The surface covered by this antibody Fv is formed by two helices and their adjoining loops and strand on D,D-heptose 1,7-bisphosphate phosphatase from Lactobacillaceae. All structures here are predicted, and every outcome is computed from them rather than measured.

Target: MNILNNYTTVFIDRDGTIGGNGHYQSLNDFELFPYALSSIARLKAHGMSVFALSNQTHIEKGDMNYYDFFNSLIRMGFDDAFICPHSEQTNCNCRKPKKGLIEQAHRKYNFQNKQSIIIGDRFSSDIQLAQNCQMLGIHVATGKFEPQYFIDNQNHQKKNIITVQNLENAVNYVLSN

Starting design: VH: QVQLQESGPGLVKPSETLSLTCTVSGFSVRNNGVHWVRQAPGKGLEWLGVISGRGIPWYNTPFTSRLTISVDTSKNQFSLKLSSVTAADTAVYYCARLRLSGFDHWGQGTLVTVSS VL: EIVLTQSPDFQSVTPKEKVTITCRASQSVLQFLHWYQQKPDQSPKLLIKHASTLQSGIPSRFSGSGSGTDFTLTINSLEAEDAATYYCQQDYTVEVTFGQGTKLEIK

Predicted complex (target, then binder):
Amino acid sequence: MNILNNYTTVFIDRDGTIGGNGHYQSLNDFELFPYALSSIARLKAHGMSVFALSNQTHIEKGDMNYYDFFNSLIRMGFDDAFICPHSEQTNCNCRKPKKGLIEQAHRKYNFQNKQSIIIGDRFSSDIQLAQNCQMLGIHVATGKFEPQYFIDNQNHQKKNIITVQNLENAVNYVLSN
Amino acid sequence: QVQLQESGPGLVKPSETLSLTCTVSGFSVRNNGVHWVRQAPGKGLEWLGVISGRGIPWYNTPFTSRLTISVDTSKNQFSLKLSSVTAADTAVYYCARLRLSGFDHWGQGTLVTVSS
Amino acid sequence: EIVLTQSPDFQSVTPKEKVTITCRASQSVLQFLHWYQQKPDQSPKLLIKHASTLQSGIPSRFSGSGSGTDFTLTINSLEAEDAATYYCQQDYTVEVTFGQGTKLEIK
């Protein structure tokens, strides 16, 4: 059997993954990591689709305008952005780790989950979503990280999860096959 | 079967704009990036820039003021425009695909001469 | 910008001999270094990917080694058709760079 493991699609979280500290920051206060823009561009230069994938509760709270947030992501070089604006109390279908944002992506783009990757700093949302969708999850140690899940993952040896220091290391992993 | 093919005028006058097209087949334009590389006669390879099928380019720093790379997904075509050319821009121009592991597919190249 | 410096610029070699070409990066590129062969009037041809992985269809006399800043392309028993110019290239950064080239001639 001659199956190549050829990834085509990468979903990347915003807060704590491309910049900031994992807590809410306004667009004016959000500071990109030095490698963030080049990491997105490298993936695209290798022919991958690169999408932003964000829970942004402050849209529902009225602190953040949806279109300003969306456009900020597009300006960073993302091909598209899939954004959940809701709080947990709204009990929507799109808040990570629920699958709604990935389902939105499937309605708009043709890709396979087994050729897709989610990169994020929060295990309980980003990596759990990757598991729920049977995608590769790359957990970065920036932002919130959630070290209790890292310890549990080490003890349980879960498949399809890679832990790296930051987004630049995640991209190096992806591009090295 | 992946194929890339460059086309455009072989002669461009100094101070004018060099304009080239790369026509591609055998891969999805929307999910791939195409790179432009040039080679002056008898010289080495020089990377110019890249654009993905979703239309966001990245340029080699010395060219940022003169270079425009674009894509037309309806025609499976990528375009390069280099403004204000001089004799130093005389080169063979290639388009190439980067697929995780270096440039595995190249066009045949097209010579562009900058001369009065 | 990551500068790749190849050595030597030019080498005249006898068939069947071992040829070594080096590429030094101005900063680490990890394993994101690739080697190409270019014959006159032809497009470059990928030989080695990720420093050491032989591209499909390339003869086993070609090999690559190194990581970080120092890389080597080796031709273990030179054949006449190996006369060409060889380039290293990095894609550790979005701004791709090439080495200046190493021209091999027979004799």

Numbering is sequential along each chain. Binder residues carry the prefix H: (heavy) or L: (light), and target residues have none. The heavy chain lies mainly over K44–S49, where one helix ends, and the light chain spans R42 on that helix and N172–S176 on the other. Each mutant is made from, and compared with, the best design so far, called the reference.

## Mutant 1: H:G33→R

H:G33→R in CDR-H1 is predicted to destabilize the complex strongly. The glycine only grazes K44 and G47, and with arginine the Fv cannot be placed reliably. A long side chain probably has no room against the helix end. The starting design remains the reference.

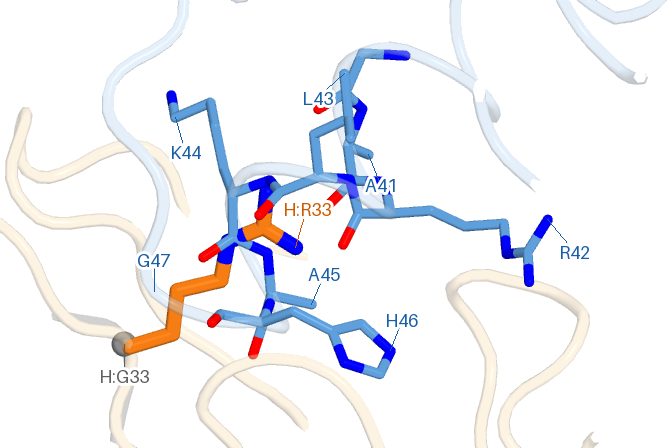
H:G33→R overlaid on the reference pose, with the old residue in gray, the new one in orange and target residues I40–G47 in blue. Only one of the repeated predictions is pictured each time, with dashes for its possible hydrogen bonds; the discussion ignores those that don't recur across predictions.

## Mutant 2: L:V94→Y

A large destabilization is predicted for L:V94→Y in CDR-L3. Valine rests against S38, A41 and R42, whereas the mutant yields no dependable arrangement. This helix face may accommodate a compact aliphatic group but not an aromatic ring, and valine is kept.

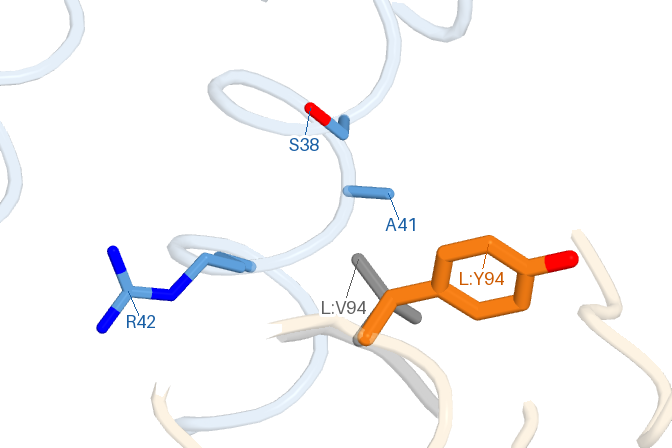
L:V94→Y overlaid on the reference pose beside S38, A41 and R42.

## Mutant 3: H:G33→A

H:G33→A is predicted to stabilize the complex greatly. Where glycine only brushes K44 and G47, the alanine methyl packs against A45, plausibly filling a small gap. Elsewhere, H:R99 gains hydrogen bonds to the Y7 and H46 backbones and H:L100 meets L175, while the L:D91 backbone loses its bond to R42. This mutant becomes the reference.

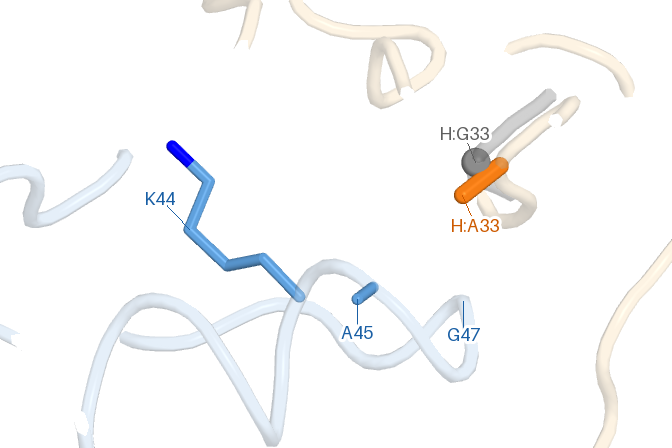
H:G33→A with K44, A45 and G47.

## Mutant 4: L:F32→Y

With L:F32→Y in CDR-L1, the complex is predicted to be severely destabilized. Phenylalanine lies against N172, L175 and S176, but the mutant has no trustworthy pose. The added hydroxyl may crowd this patch or be buried without a partner. The substitution is dropped.

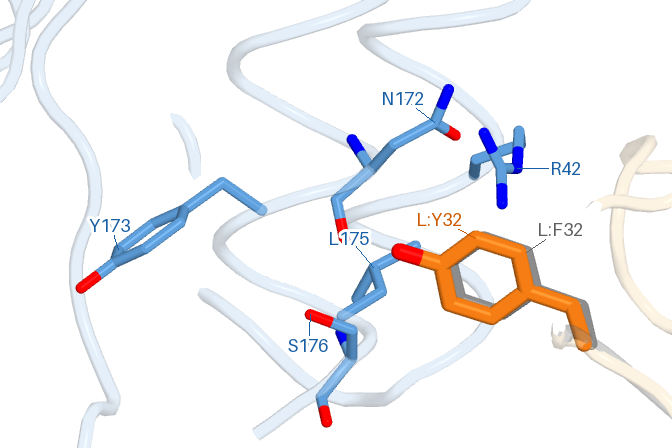
L:F32→Y overlaid on the reference pose near R42, N172, L175 and S176.

## Mutant 5: L:Y92→D

L:Y92→D in CDR-L3 is predicted to destabilize the complex and is not retained. Both residues hydrogen-bond to R42 through their backbone, and L:D91 regains its own backbone bond to R42, so the contacts do not explain the loss. Repulsion between the new carboxylate and nearby E168 is one possibility.

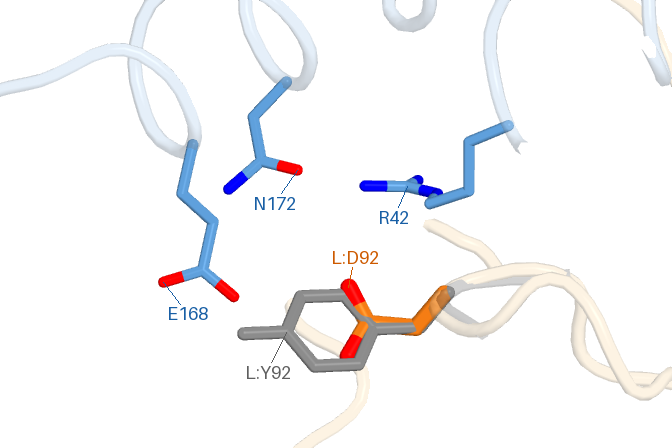
L:Y92→D with R42, E168 and N172.

## Mutant 6: H:H35→Y

The prediction for H:H35→Y in CDR-H1 is strong destabilization. Histidine hydrogen-bonds to the A45 backbone, and no reliable complex emerges with tyrosine. The longer side chain probably cannot reproduce that bond in the same space. Histidine stays.

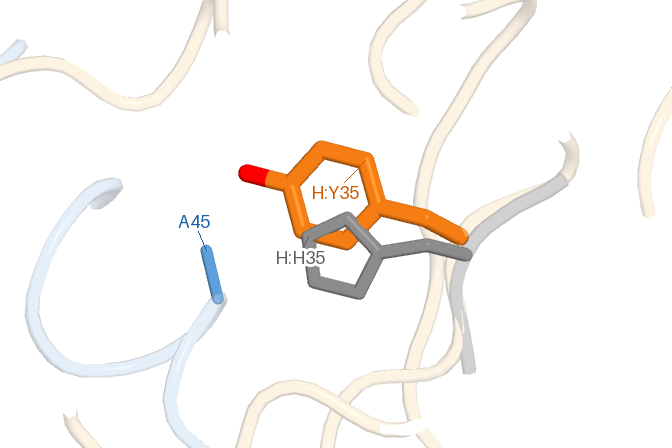
H:H35→Y overlaid on the reference pose beside A45.

## Mutant 7: H:I56→S

In CDR-H2, H:I56→S is predicted to stabilize the complex. Isoleucine only skims K44 and G77, whereas serine hydrogen-bonds to K44, suggesting that a small polar group better suits this charged neighbor. New packing appears between H:N31 and T8, H:R54 and S49, and H:W58 and K44, although H:R99 and H:L100 lose their hydrogen bonds with H46. The reference now carries both H:A33 and H:S56.

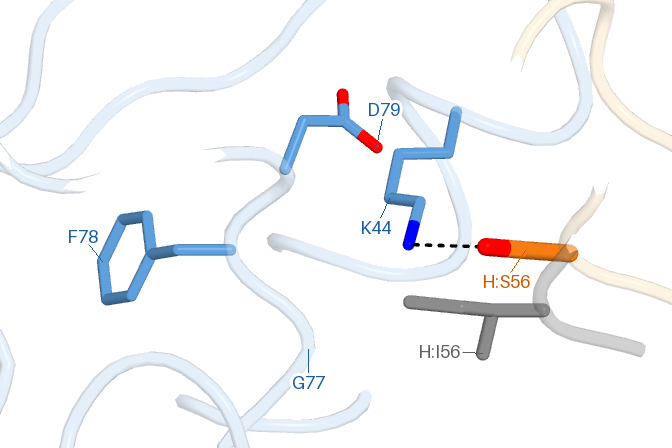
H:I56→S with K44, G77, F78 and D79.

## Mutant 8: H:S101→G

H:S101→G in CDR-H3 leaves predicted stability essentially unchanged. Neither residue makes lasting contact with the target, and a new hydrogen bond from L:Q31 to S176 brings no evident benefit. The reference keeps serine.

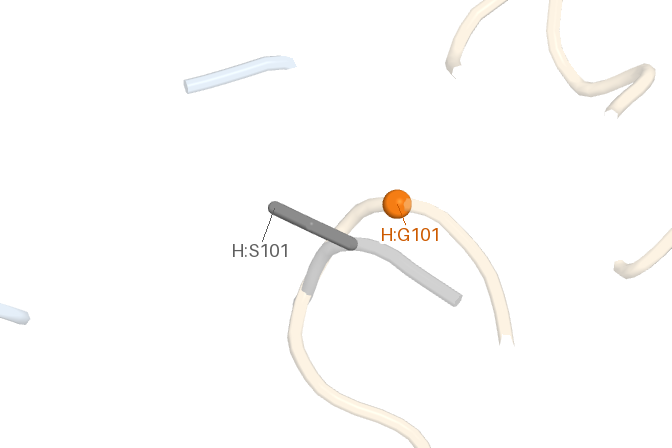
H:S101→G, with no target residue close enough to be drawn.

## Mutant 9: H:A33→Q

H:A33→Q is predicted to destabilize the complex sharply and is discarded. Alanine sits against A45, while glutamine leaves the placement of the Fv uncertain. As with arginine, the likely cause is too much bulk.

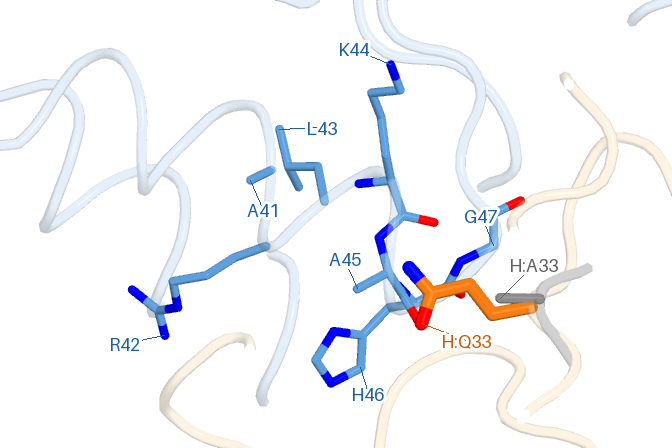
H:A33→Q overlaid on the reference pose beside A41–G47.

## Mutant 10: H:A33→D

Severe destabilization is also predicted for H:A33→D. The alanine contact with A45 gives way to a complex that cannot be modelled with confidence. Although shorter than glutamine, aspartate may still be too large, and its charge would probably sit poorly near the carbonyls at the helix end. Alanine is retained.

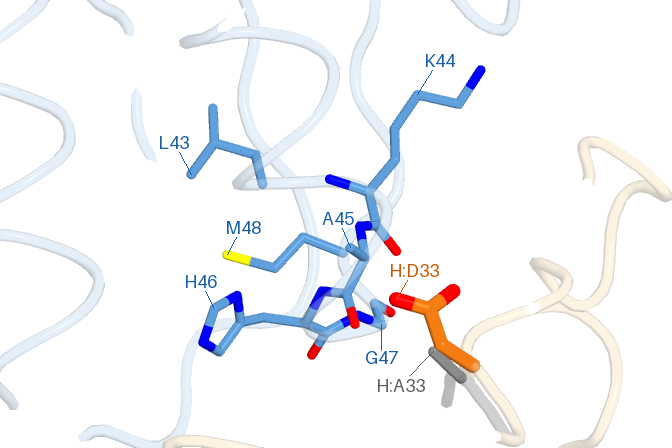
H:A33→D overlaid on the reference pose beside L43–M48.

## Mutant 11: H:R99→H

H:R99→H in CDR-H3 is predicted neither to stabilize nor to destabilize the complex appreciably. Arginine hydrogen-bonds to N6, and histidine bonds to the Y7 backbone instead. One polar contact with this loop appears to substitute for another, and the reference is unchanged.

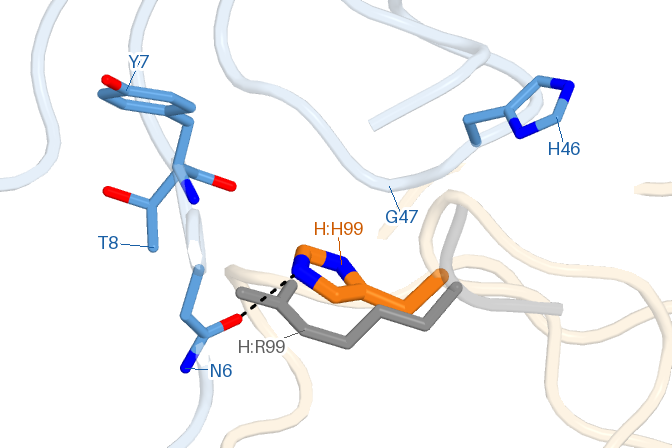
H:R99→H with N6, Y7, T8, H46 and G47.

## Mutant 12: H:S52→K

The CDR-H2 substitution H:S52→K is predicted to destabilize the complex. Serine packs against K44, and lysine keeps that contact, reaches G47 and M48, and forms a salt bridge with D79. However, H:R54 loses its hydrogen bond and packing with S49, and H:N31 no longer packs against T8. These losses may outweigh the new salt bridge. Serine stays.

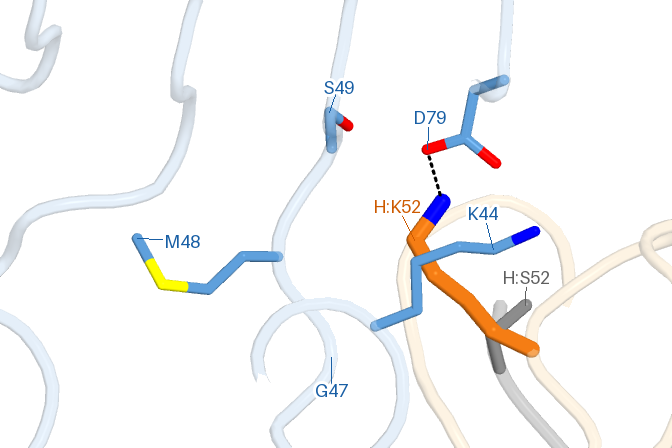
H:S52→K with K44, G47, M48, S49 and D79.

## Mutant 13: H:N32→H

Predicted stability is about the same after H:N32→H in CDR-H1. Both side chains make only glancing contact with G47, consistent with a minor role at the interface. The substitution is not carried forward.

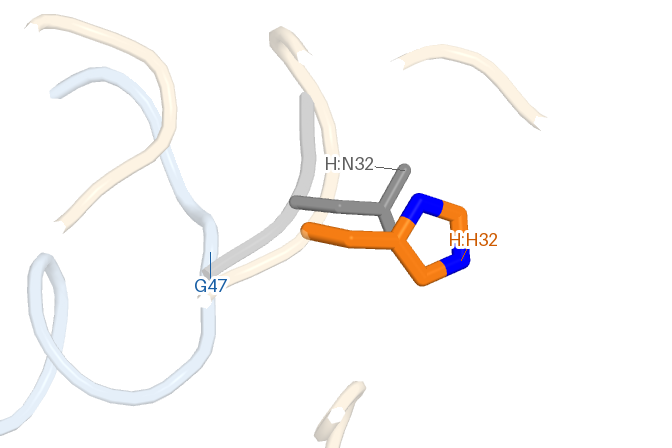
H:N32→H with G47.

## Mutant 14: L:H50→Y

L:H50→Y in CDR-L2 is predicted to destabilize the complex, so histidine is kept. Tyrosine preserves the hydrogen bond to the L175 backbone and the packing against S176, and L:Q31 gains a hydrogen bond to S176. The contacts leave this outcome unexplained.

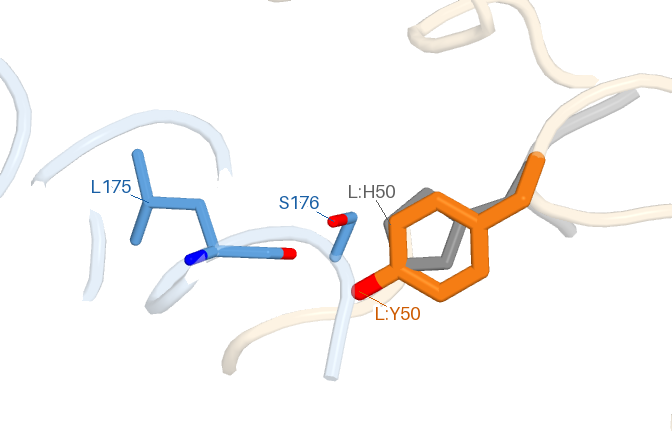
L:H50→Y with L175 and S176.

## Mutant 15: H:L98→D

For H:L98→D in CDR-H3, the predicted destabilization is large. Leucine packs against H46, and the aspartate mutant settles into no credible pose. The substitution probably removes nonpolar packing while burying a charge. Leucine remains.

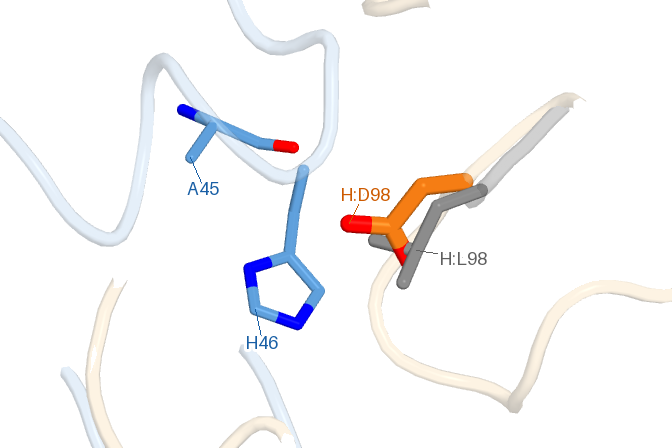
H:L98→D overlaid on the reference pose beside A45 and H46.

## Mutant 16: L:Y92→N

L:Y92→N is predicted to be roughly neutral for stability and is not adopted. In the current reference, tyrosine packs against R42 and hydrogen-bonds to E168, besides its backbone bond to R42. Asparagine keeps only the backbone bond, but new bonds from L:H50 to the S176 backbone and from the L:D91 backbone to R42 may compensate. Tolerance of asparagine suggests that the similarly sized aspartate suffers from its charge, although the two are tested in different references.

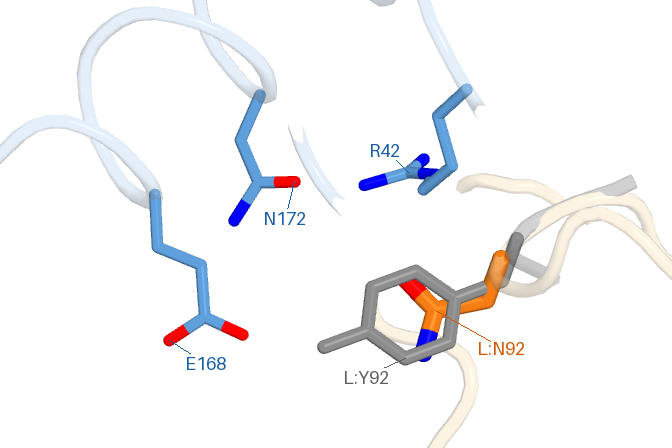
L:Y92→N with R42, E168 and N172.

## The resulting design

The best design in the series is mutant 7, which combines H:G33→A and H:I56→S. Its interface is modelled with confidence, and its complex is predicted to be far more stable than that of the starting design.

Final design: VH: QVQLQESGPGLVKPSETLSLTCTVSGFSVRNNAVHWVRQAPGKGLEWLGVISGRGSPWYNTPFTSRLTISVDTSKNQFSLKLSSVTAADTAVYYCARLRLSGFDHWGQGTLVTVSS VL: EIVLTQSPDFQSVTPKEKVTITCRASQSVLQFLHWYQQKPDQSPKLLIKHASTLQSGIPSRFSGSGSGTDFTLTINSLEAEDAATYYCQQDYTVEVTFGQGTKLEIK

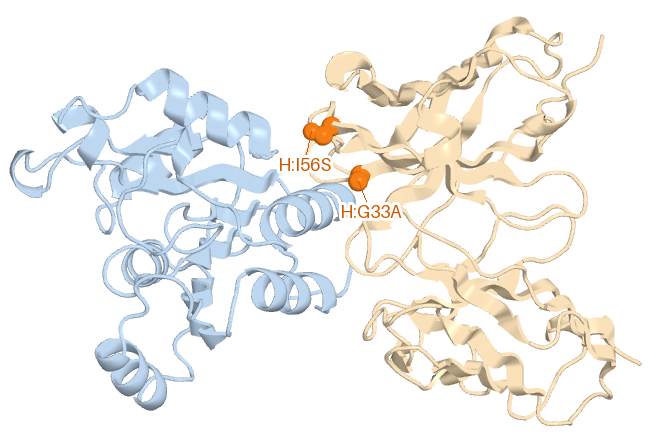
The whole final complex, with the target in pale blue, the binder in pale orange and the H:A33 and H:S56 side chains as orange spheres.

## What the predictions favor

At the center of the site, the predictions favor a close fit around A45 and H46: a methyl group at H:33, a histidine at H:35 that bonds to the target backbone, and a nonpolar leucine at H:98. Beside K44, they prefer serine both at H:56, where it forms a hydrogen bond, and at H:52. H:R54 and H:W58 also line the interface, but neither is varied.

On the light chain, the preferred residues are a compact valine at L:94 against A41 and R42, phenylalanine at L:32 against N172, L175 and S176, and histidine at L:50 beside L175. Positions H:32, H:99, H:101 and L:92 each tolerate a substitution without predicted gain.

The changes to avoid are large or charged side chains at H:33, aspartate at H:98 or L:92, lysine at H:52, and tyrosine at H:35, L:32, L:50 or L:94. On this surface, the predictions favor side chains sized to the available space, and added contacts alone do not ensure a more stable complex.